Student: What stands out at this site on the cellulose binding domain-containing protein from uncultured Acetatifactor sp.?

Tutor: A tryptophan, offering its broad ring from a strand, with another tryptophan on the same face. All structures and outcomes here are computed rather than measured, with each change judged from a prediction of the interface.

Student: The target sequence is: MVTAKVVTSWESGGATYFQYDLTLSNETDTRQDGWTIRLTFSSDITLQNGWNGNYEVNGNVLTISSMDYNAKIEKGGSVDDVGFVIQTDADCTLGN

The starting design, a helical minibinder, is: GRIYTINEVVEFFARLQPIMQKHLSPESHRRFIRFQKRFLERYARRGGEVSEEELEREFTELLRRIALYERNSDMLDELMEIWFRLR

Predicted complex (target, then binder):
């Protein structure tokens, strides 16, 4: 399960910026080994910074995949230090 | 002192990120992430401007803690050079 939350937002130079935190929870009975997350926004984004994952942007879609050190998520475990900063339009929202 | 825009600080943190990810233990990397998140949250509330004095003080404290954990002088030199270019 993936939970995405806006931690902070601000405006600068006519653009809007959002800092997102992600939590990835393994609520299954088996260990997860490797993960990929796709986040679709309502408009195109520009990645400013991202941590604890491999990030790729294609228009309004941000793809995040595991690093070697956080690819394994034990039963009942979570990864909660993945996050990023994006530049967006003011009314950009994260869809599901 | 000089006032940085929050975007200049985000760019500074982005230039540090690959160095931190490559060289730091998980604990030190987590400390760096918390450091940048704290700064962004504080300065977003304060209208998006970051004082040089405040950033320098807190970044120096971060480097001191990392030096205690990592014992990697080449990495510390790289981090200091990025800081000097920002100033």
């Amino acid at each position: 399960m993936v939970t995405a939350k806006v931690v902070t937002s601000w405006e600068s130079g006519g653009a809007t910026y959002f800092q997102y935190d992600l939590t990835l929870s393994n609520e299954t009975d088996t260990r997860q080994d490797g993960w990929t997350i796709r986040l679709t926004f309502s408009s195109d984004i520009t990645l400013q910074n991202g941590w604890n994952g491999n990030y790729e942007v294609n228009g309004n879609v941000l793809t995040i995949s595991s690093m070697d050190y956080n690819a394994k998520i034990e039963k009942g475990g979570s990864v909660d230090d993945v996050g990023f900063v994006i530049q967006t339009d003011a009314d950009c929202t994260l869809g599901n | 002192g000089r006032i940085y825009t929050i975007n200049e600080v985000v760019e500074f943190f982005a230039r540090l990120q690959p160095i931190m990810q490559k060289h730091l233990s998980p604990e030190s990397h987590r400390r760096f992430i918390r450091f940048q998140k704290r700064f962004l949250e504080r300065y977003a509330r304060r209208g998006g401007e970051v004082s040089e004095e405040e950033l320098e003080r807190e970044f120096t404290e971060l480097l001191r803690r990392i030096a205690l954990y990592e014992r990697n002088s080449d990495m510390l030199d790289e981090l200091m050079e990025i800081w000097f270019r920002l100033r």

What happens with Ile6→Ser and Lys37→Arg in the binder?

Tutor: The pair is expected to reduce affinity. In the parent sequence, Ile6 on the first helix rests against target Trp10, while Lys37 on the second lies along target Gln19 and Trp51 and forms a salt bridge with Asp21. The variant cannot be placed reliably. Serine gives up hydrophobic surface and arginine reshapes the charged tip, but either could be responsible.

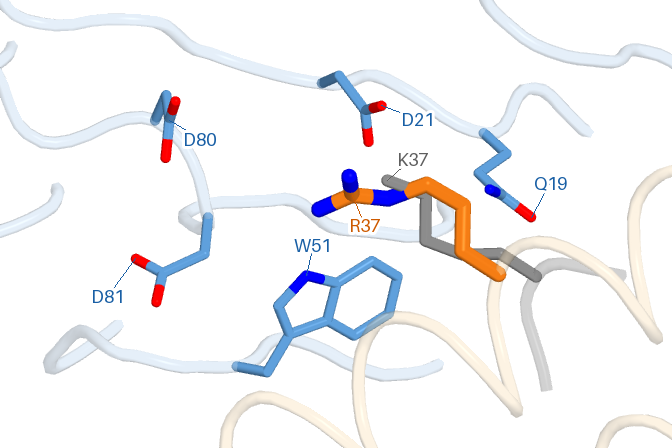
Lys37→Arg, overlaid on the earlier pose near target Gln19, Asp21 and Trp51, with the old side chain gray, the new one orange and target residues blue. Dashes in these pictures mark polar contacts in a single prediction; some don't hold up in repeat predictions, and the text doesn't count them.

Student: What about Ala14→Gln?

Tutor: It is predicted to bind worse. Ala14, on the first helix, sits against target Asn49. Glutamine may be too large there, though the docking is too uncertain to tell.

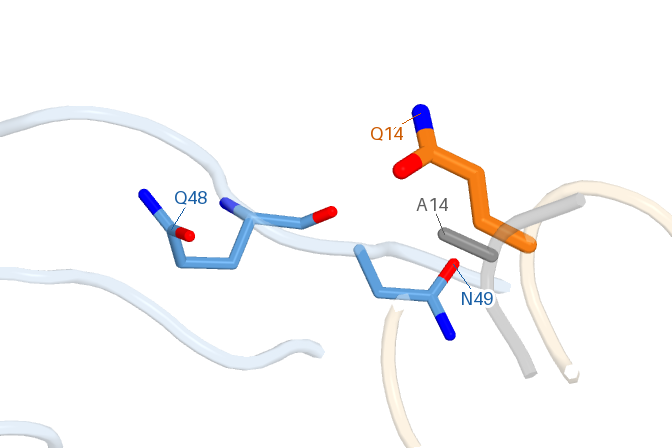
Ala14→Gln beside target Gln48 and Asn49.

Student: And Ile6→Leu with Pro26→Arg?

Tutor: Together they are expected to enhance affinity greatly, and this becomes the parent sequence. Leu6 still lies on target Trp10. On the second helix, Pro26 had no lasting contact, whereas Arg26 hydrogen-bonds to target Asn52 and Tyr69 and leans on the tyrosine ring. Binder Val10 also gains contact with target Gln48 and Val85. Arginine's reach to the loops plausibly helps, but this trial cannot divide the credit.

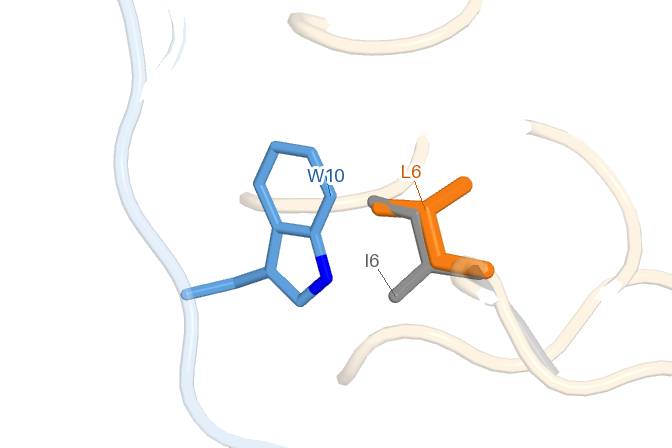
Ile6→Leu beside target Trp10.

Student: How do Val10→Leu, Ile33→Leu and Glu41→Arg fare?

Tutor: That variant is predicted to bind far worse. Leu10 keeps target Gln48 and Val85 but loses Trp10. Leu33 stays on target Trp51, and position 41 shifts from target Val7 to Thr8. Binder Asn7 loses its hydrogen bonds to target Trp10 and Ser12, and binder Gln21 leaves target Met67. New salt bridges from binder Arg26 and Arg30 to target Asp81 apparently cannot compensate. The fit around Trp10 seems disturbed, though no single substitution can be blamed.

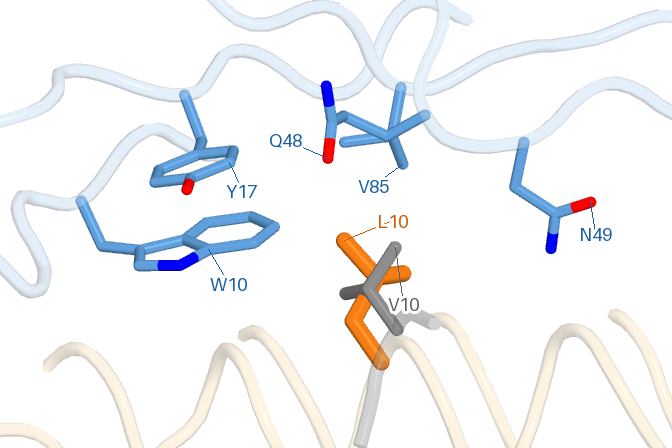
Val10→Leu among target Trp10, Tyr17, Gln48, Asn49 and Val85.

Student: What does Leu40→Met do?

Tutor: Predicted affinity stays about the same, so Leu40 remains. This second-helix leucine only grazes target Thr8, Trp10, Gln19 and Val85. Methionine settles onto Trp10, but binder Ala44 comes off it, perhaps making an even trade.

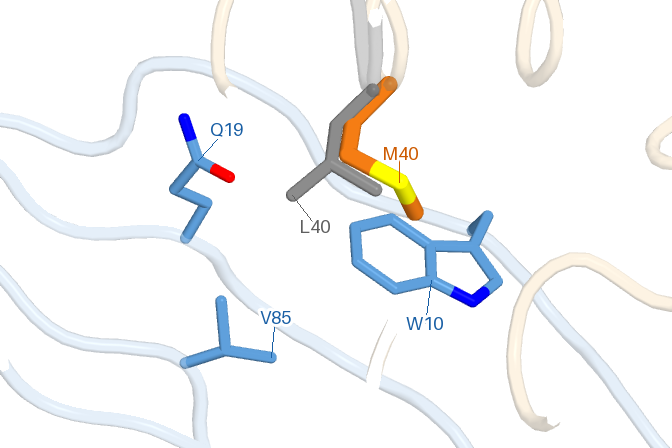
Leu40→Met near target Trp10, Gln19 and Val85.

Student: And Asn7→Pro?

Tutor: This substitution is expected to enhance affinity and is carried forward. Asn7 hydrogen-bonded to target Trp10, Ser12 and Tyr17. Proline gives up those bonds and nestles against Ser12 and Tyr17. Its rigid ring may suit both the aromatic surface and the start of the first helix, while exposed hydrogen bonds often add little because water competes for them.

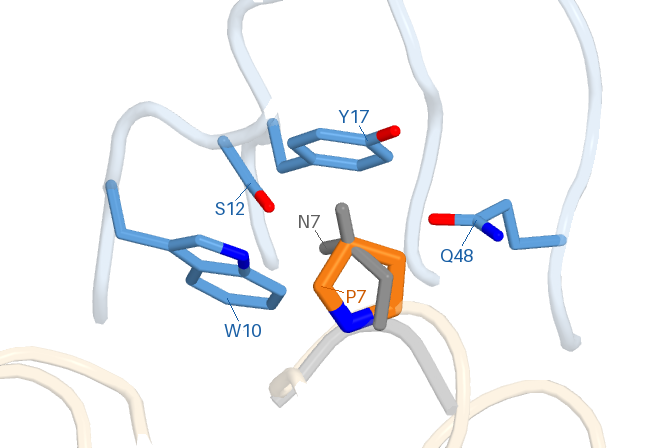
Asn7→Pro near target Trp10, Ser12, Tyr17 and Gln48.

Student: What follows from Arg26→Lys?

Tutor: Lysine is predicted to bind worse. It holds neither Asn52 nor Tyr69 of the target, and binder Gln21 loses its hydrogen bond to that tyrosine, although binder Gln36 gains one to target Asn49. Positive charge alone seems insufficient. Arginine's flat guanidinium group can both donate hydrogen bonds and lie against a ring.

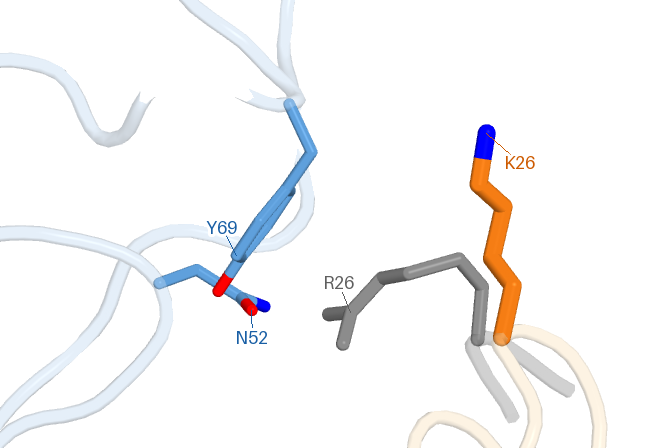
Arg26→Lys near target Asn52 and Tyr69.

Student: What about Arg26→Trp with Ile33→Phe?

Tutor: A large drop in affinity is expected. Trp26 touches target Asn52 and Tyr69 without arginine's hydrogen bonds, and Phe33 contacts target Asp81 as well as Trp51. Binder Lys37 leaves Trp51, and binder Gln21 loses its bond to Tyr69. There are gains, with binder Gln17 bonding to target Asn49 and the Gly50 backbone, and binder Arg30 pairing with Asp81. Still, either bulky ring may unsettle the second helix.

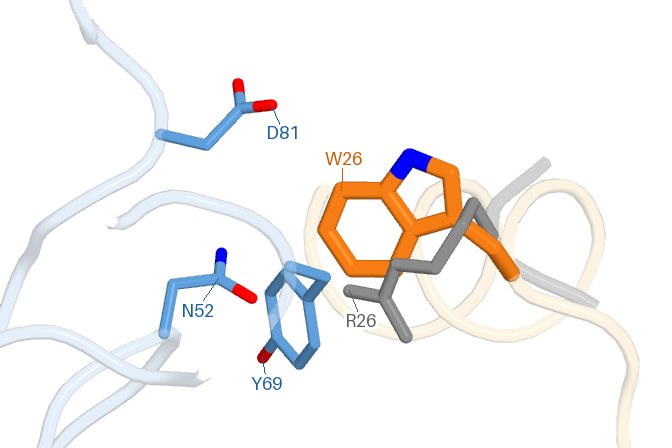
Arg26→Trp near target Asn52, Tyr69 and Asp81.

Student: And Leu6→Gln?

Tutor: The design is predicted to bind much worse. Glutamine still touches target Trp10, but binder Val10 loses target Val85. A polar amide is probably a poor substitute for leucine's hydrocarbon against the indole ring, which also fits the earlier serine variant.

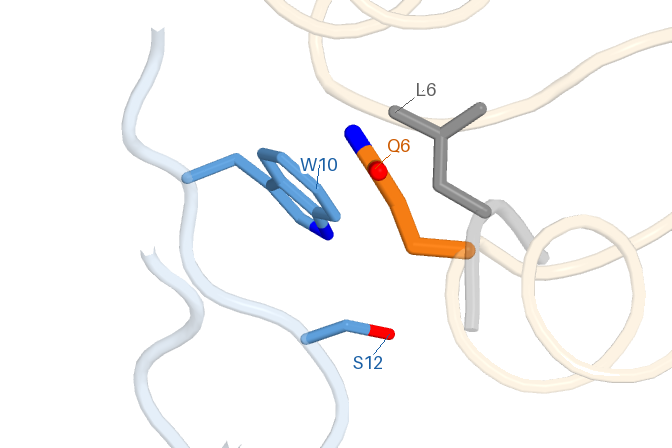
Leu6→Gln beside target Trp10 and Ser12.

Student: What does Thr60→Leu do?

Tutor: Essentially no change in affinity is expected, and Thr60 stays. It lies on the third helix, where neither side chain engages the target.

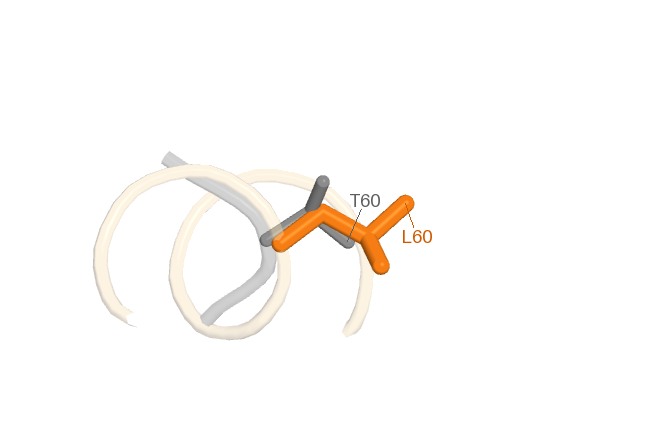
Thr60→Leu, with no target residue close enough to draw.

Student: How about Arg30→Glu?

Tutor: It is predicted to bind about equally well and is not kept. Arg30, on the second helix, only brushes target Asp81, and glutamate puts a like charge nearby. Meanwhile binder Gln36 bonds to target Asn49 and binder Leu40 meets target Trp10. Those gains may offset the repulsion, or this peripheral charge may matter little.

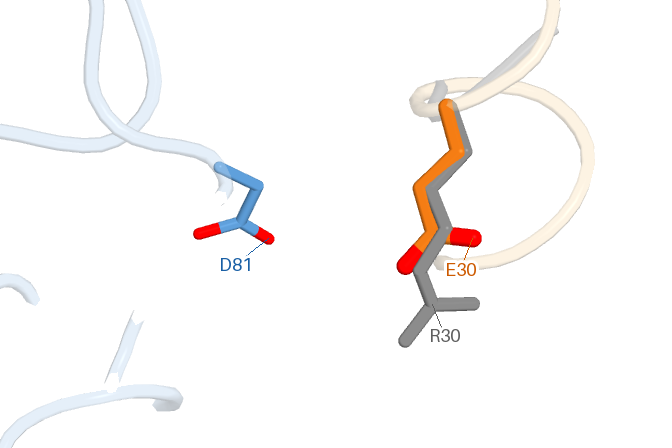
Arg30→Glu near target Asp81.

Student: And Arg26→Pro?

Tutor: Restoring proline is expected to reduce affinity. The contacts with target Asn52 and Tyr69 vanish, and a hydrogen bond from binder Gln36 to target Asn49 apparently does not replace them. Made alone, this substitution suggests that arginine contributed to the earlier paired gain.

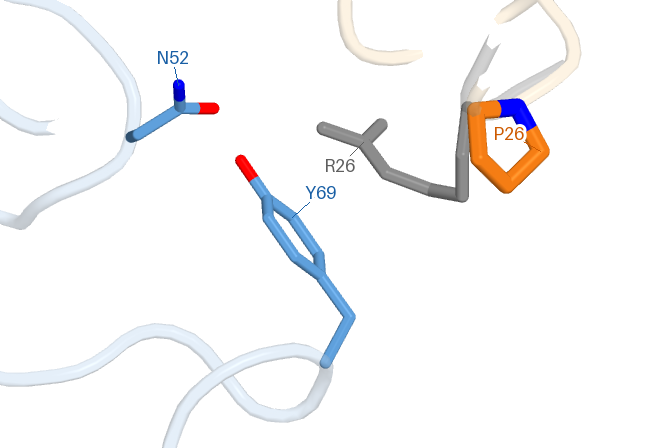
Arg26→Pro near target Asn52 and Tyr69.

Student: What about the binder's own Tyr69→Gly?

Tutor: Predicted binding hardly moves, and the tyrosine stays. Neither residue makes lasting contact from this third-helix position. Glycine can destabilize a helix, however, which an interface prediction may miss.

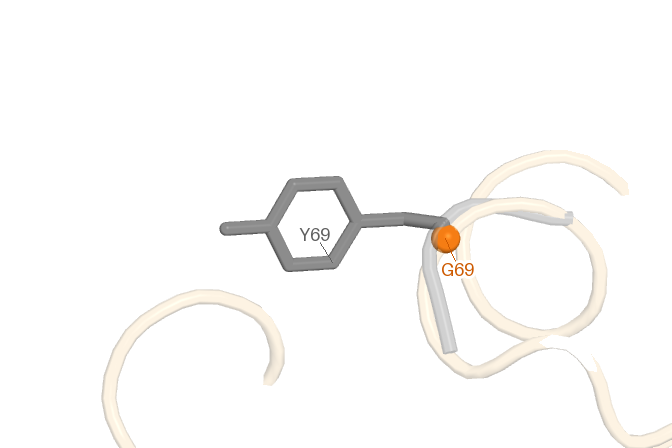
Binder Tyr69→Gly, with no target residue close enough to draw.

Student: How do His29→Phe, Leu40→Tyr and Glu41→Lys fare?

Tutor: The combination is predicted to bind better and becomes the parent sequence. Where Leu40 only skimmed the surface, Tyr40 presses against target Trp10, Trp51 and Val85. Position 29 remains marginal near target Asn52 and Tyr69, as does position 41 near target Thr8 and now Val7. Binder Gln17 trades its contact with Trp51 for hydrogen bonds to target Asn49 and the Gly50 backbone, and binder Gln36 also bonds to Asn49. A ring spanning both tryptophans is a plausible explanation, but tyrosine is not tested alone.

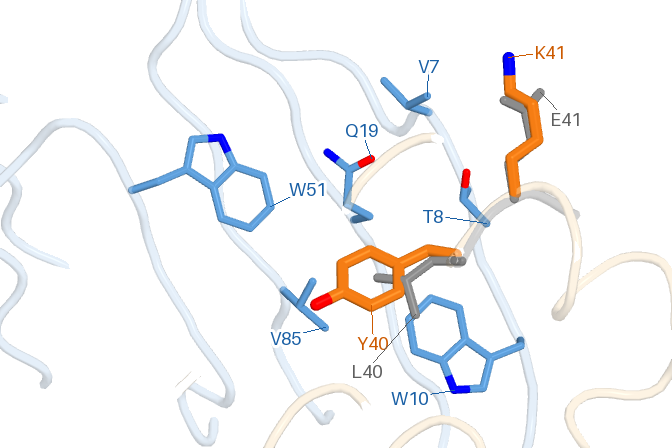
Leu40→Tyr and Glu41→Lys near target Val7, Thr8, Trp10, Gln19, Trp51 and Val85.

Student: What happens with Ala44→Gly?

Tutor: Affinity is expected to stay level, and alanine is retained. Its methyl group, on the second helix, rests on target Trp10, which glycine scarcely reaches. That contact seems to contribute little.

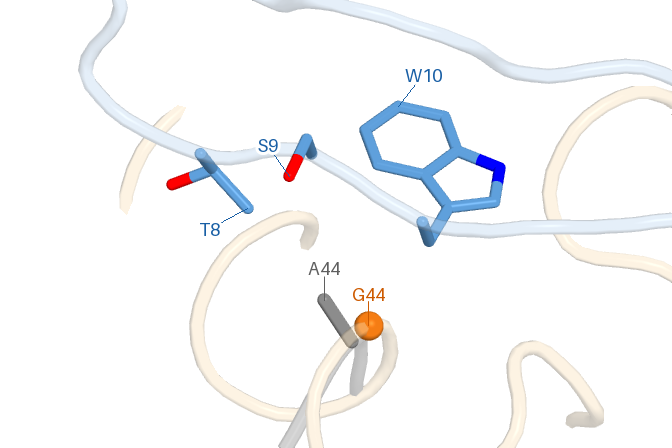
Ala44→Gly near target Thr8, Ser9 and Trp10.

Student: And Ala44→Gly with Leu62→Met?

Tutor: The pair leaves predicted affinity much the same and is not adopted. Glycine again loosens the contact with target Trp10, while position 62, on the third helix, engages the target with neither side chain.

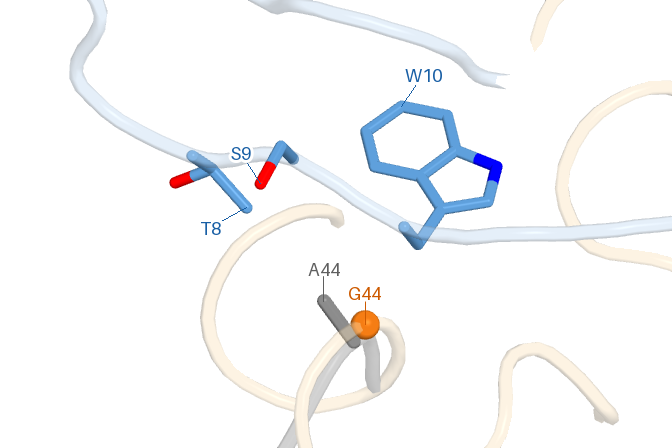
Ala44→Gly, from the paired variant, near target Thr8, Ser9 and Trp10.

Student: Which design comes out best overall?

Tutor: The one carrying Ile6→Leu, Asn7→Pro, Pro26→Arg, His29→Phe, Leu40→Tyr and Glu41→Lys. It is predicted to bind far better than the starting design, with a confidently modelled interface.

Its sequence is: GRIYTLPEVVEFFARLQPIMQKHLSRESFRRFIRFQKRFYKRYARRGGEVSEEELEREFTELLRRIALYERNSDMLDELMEIWFRLR

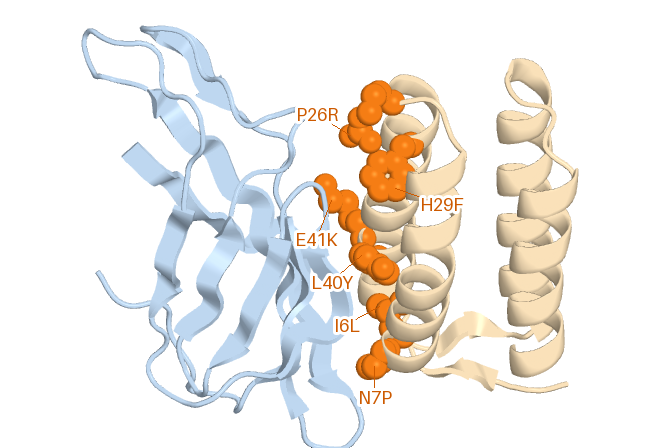
The final complex, with the target pale blue, the binder pale orange and side chains that differ from the start as orange spheres.

Student: So what does this target want from a binder?

Tutor: The predictions favor hydrophobic cover for its tryptophans. Binder Leu6 and Val10 lie on Trp10, Ile33 and Lys37 on Trp51, and Tyr40 spans both, though several of these are never varied alone. They also favor a compact proline at binder position 7 against target Ser12 and Tyr17, a small residue at 14, and arginine at 26, which still rests on target Tyr69 in the final model, though without its earlier hydrogen bonds. Around these, binder Gln17 and Gln36 bond to target Asn49, and Lys37 pairs with target Asp21.

The third-helix substitutions, charge reversal at 30 and glycine at 44 make little predicted difference. The models argue against polar residues at 6, glutamine at 14, lysine or proline at 26, and large rings at 26 and 33 together.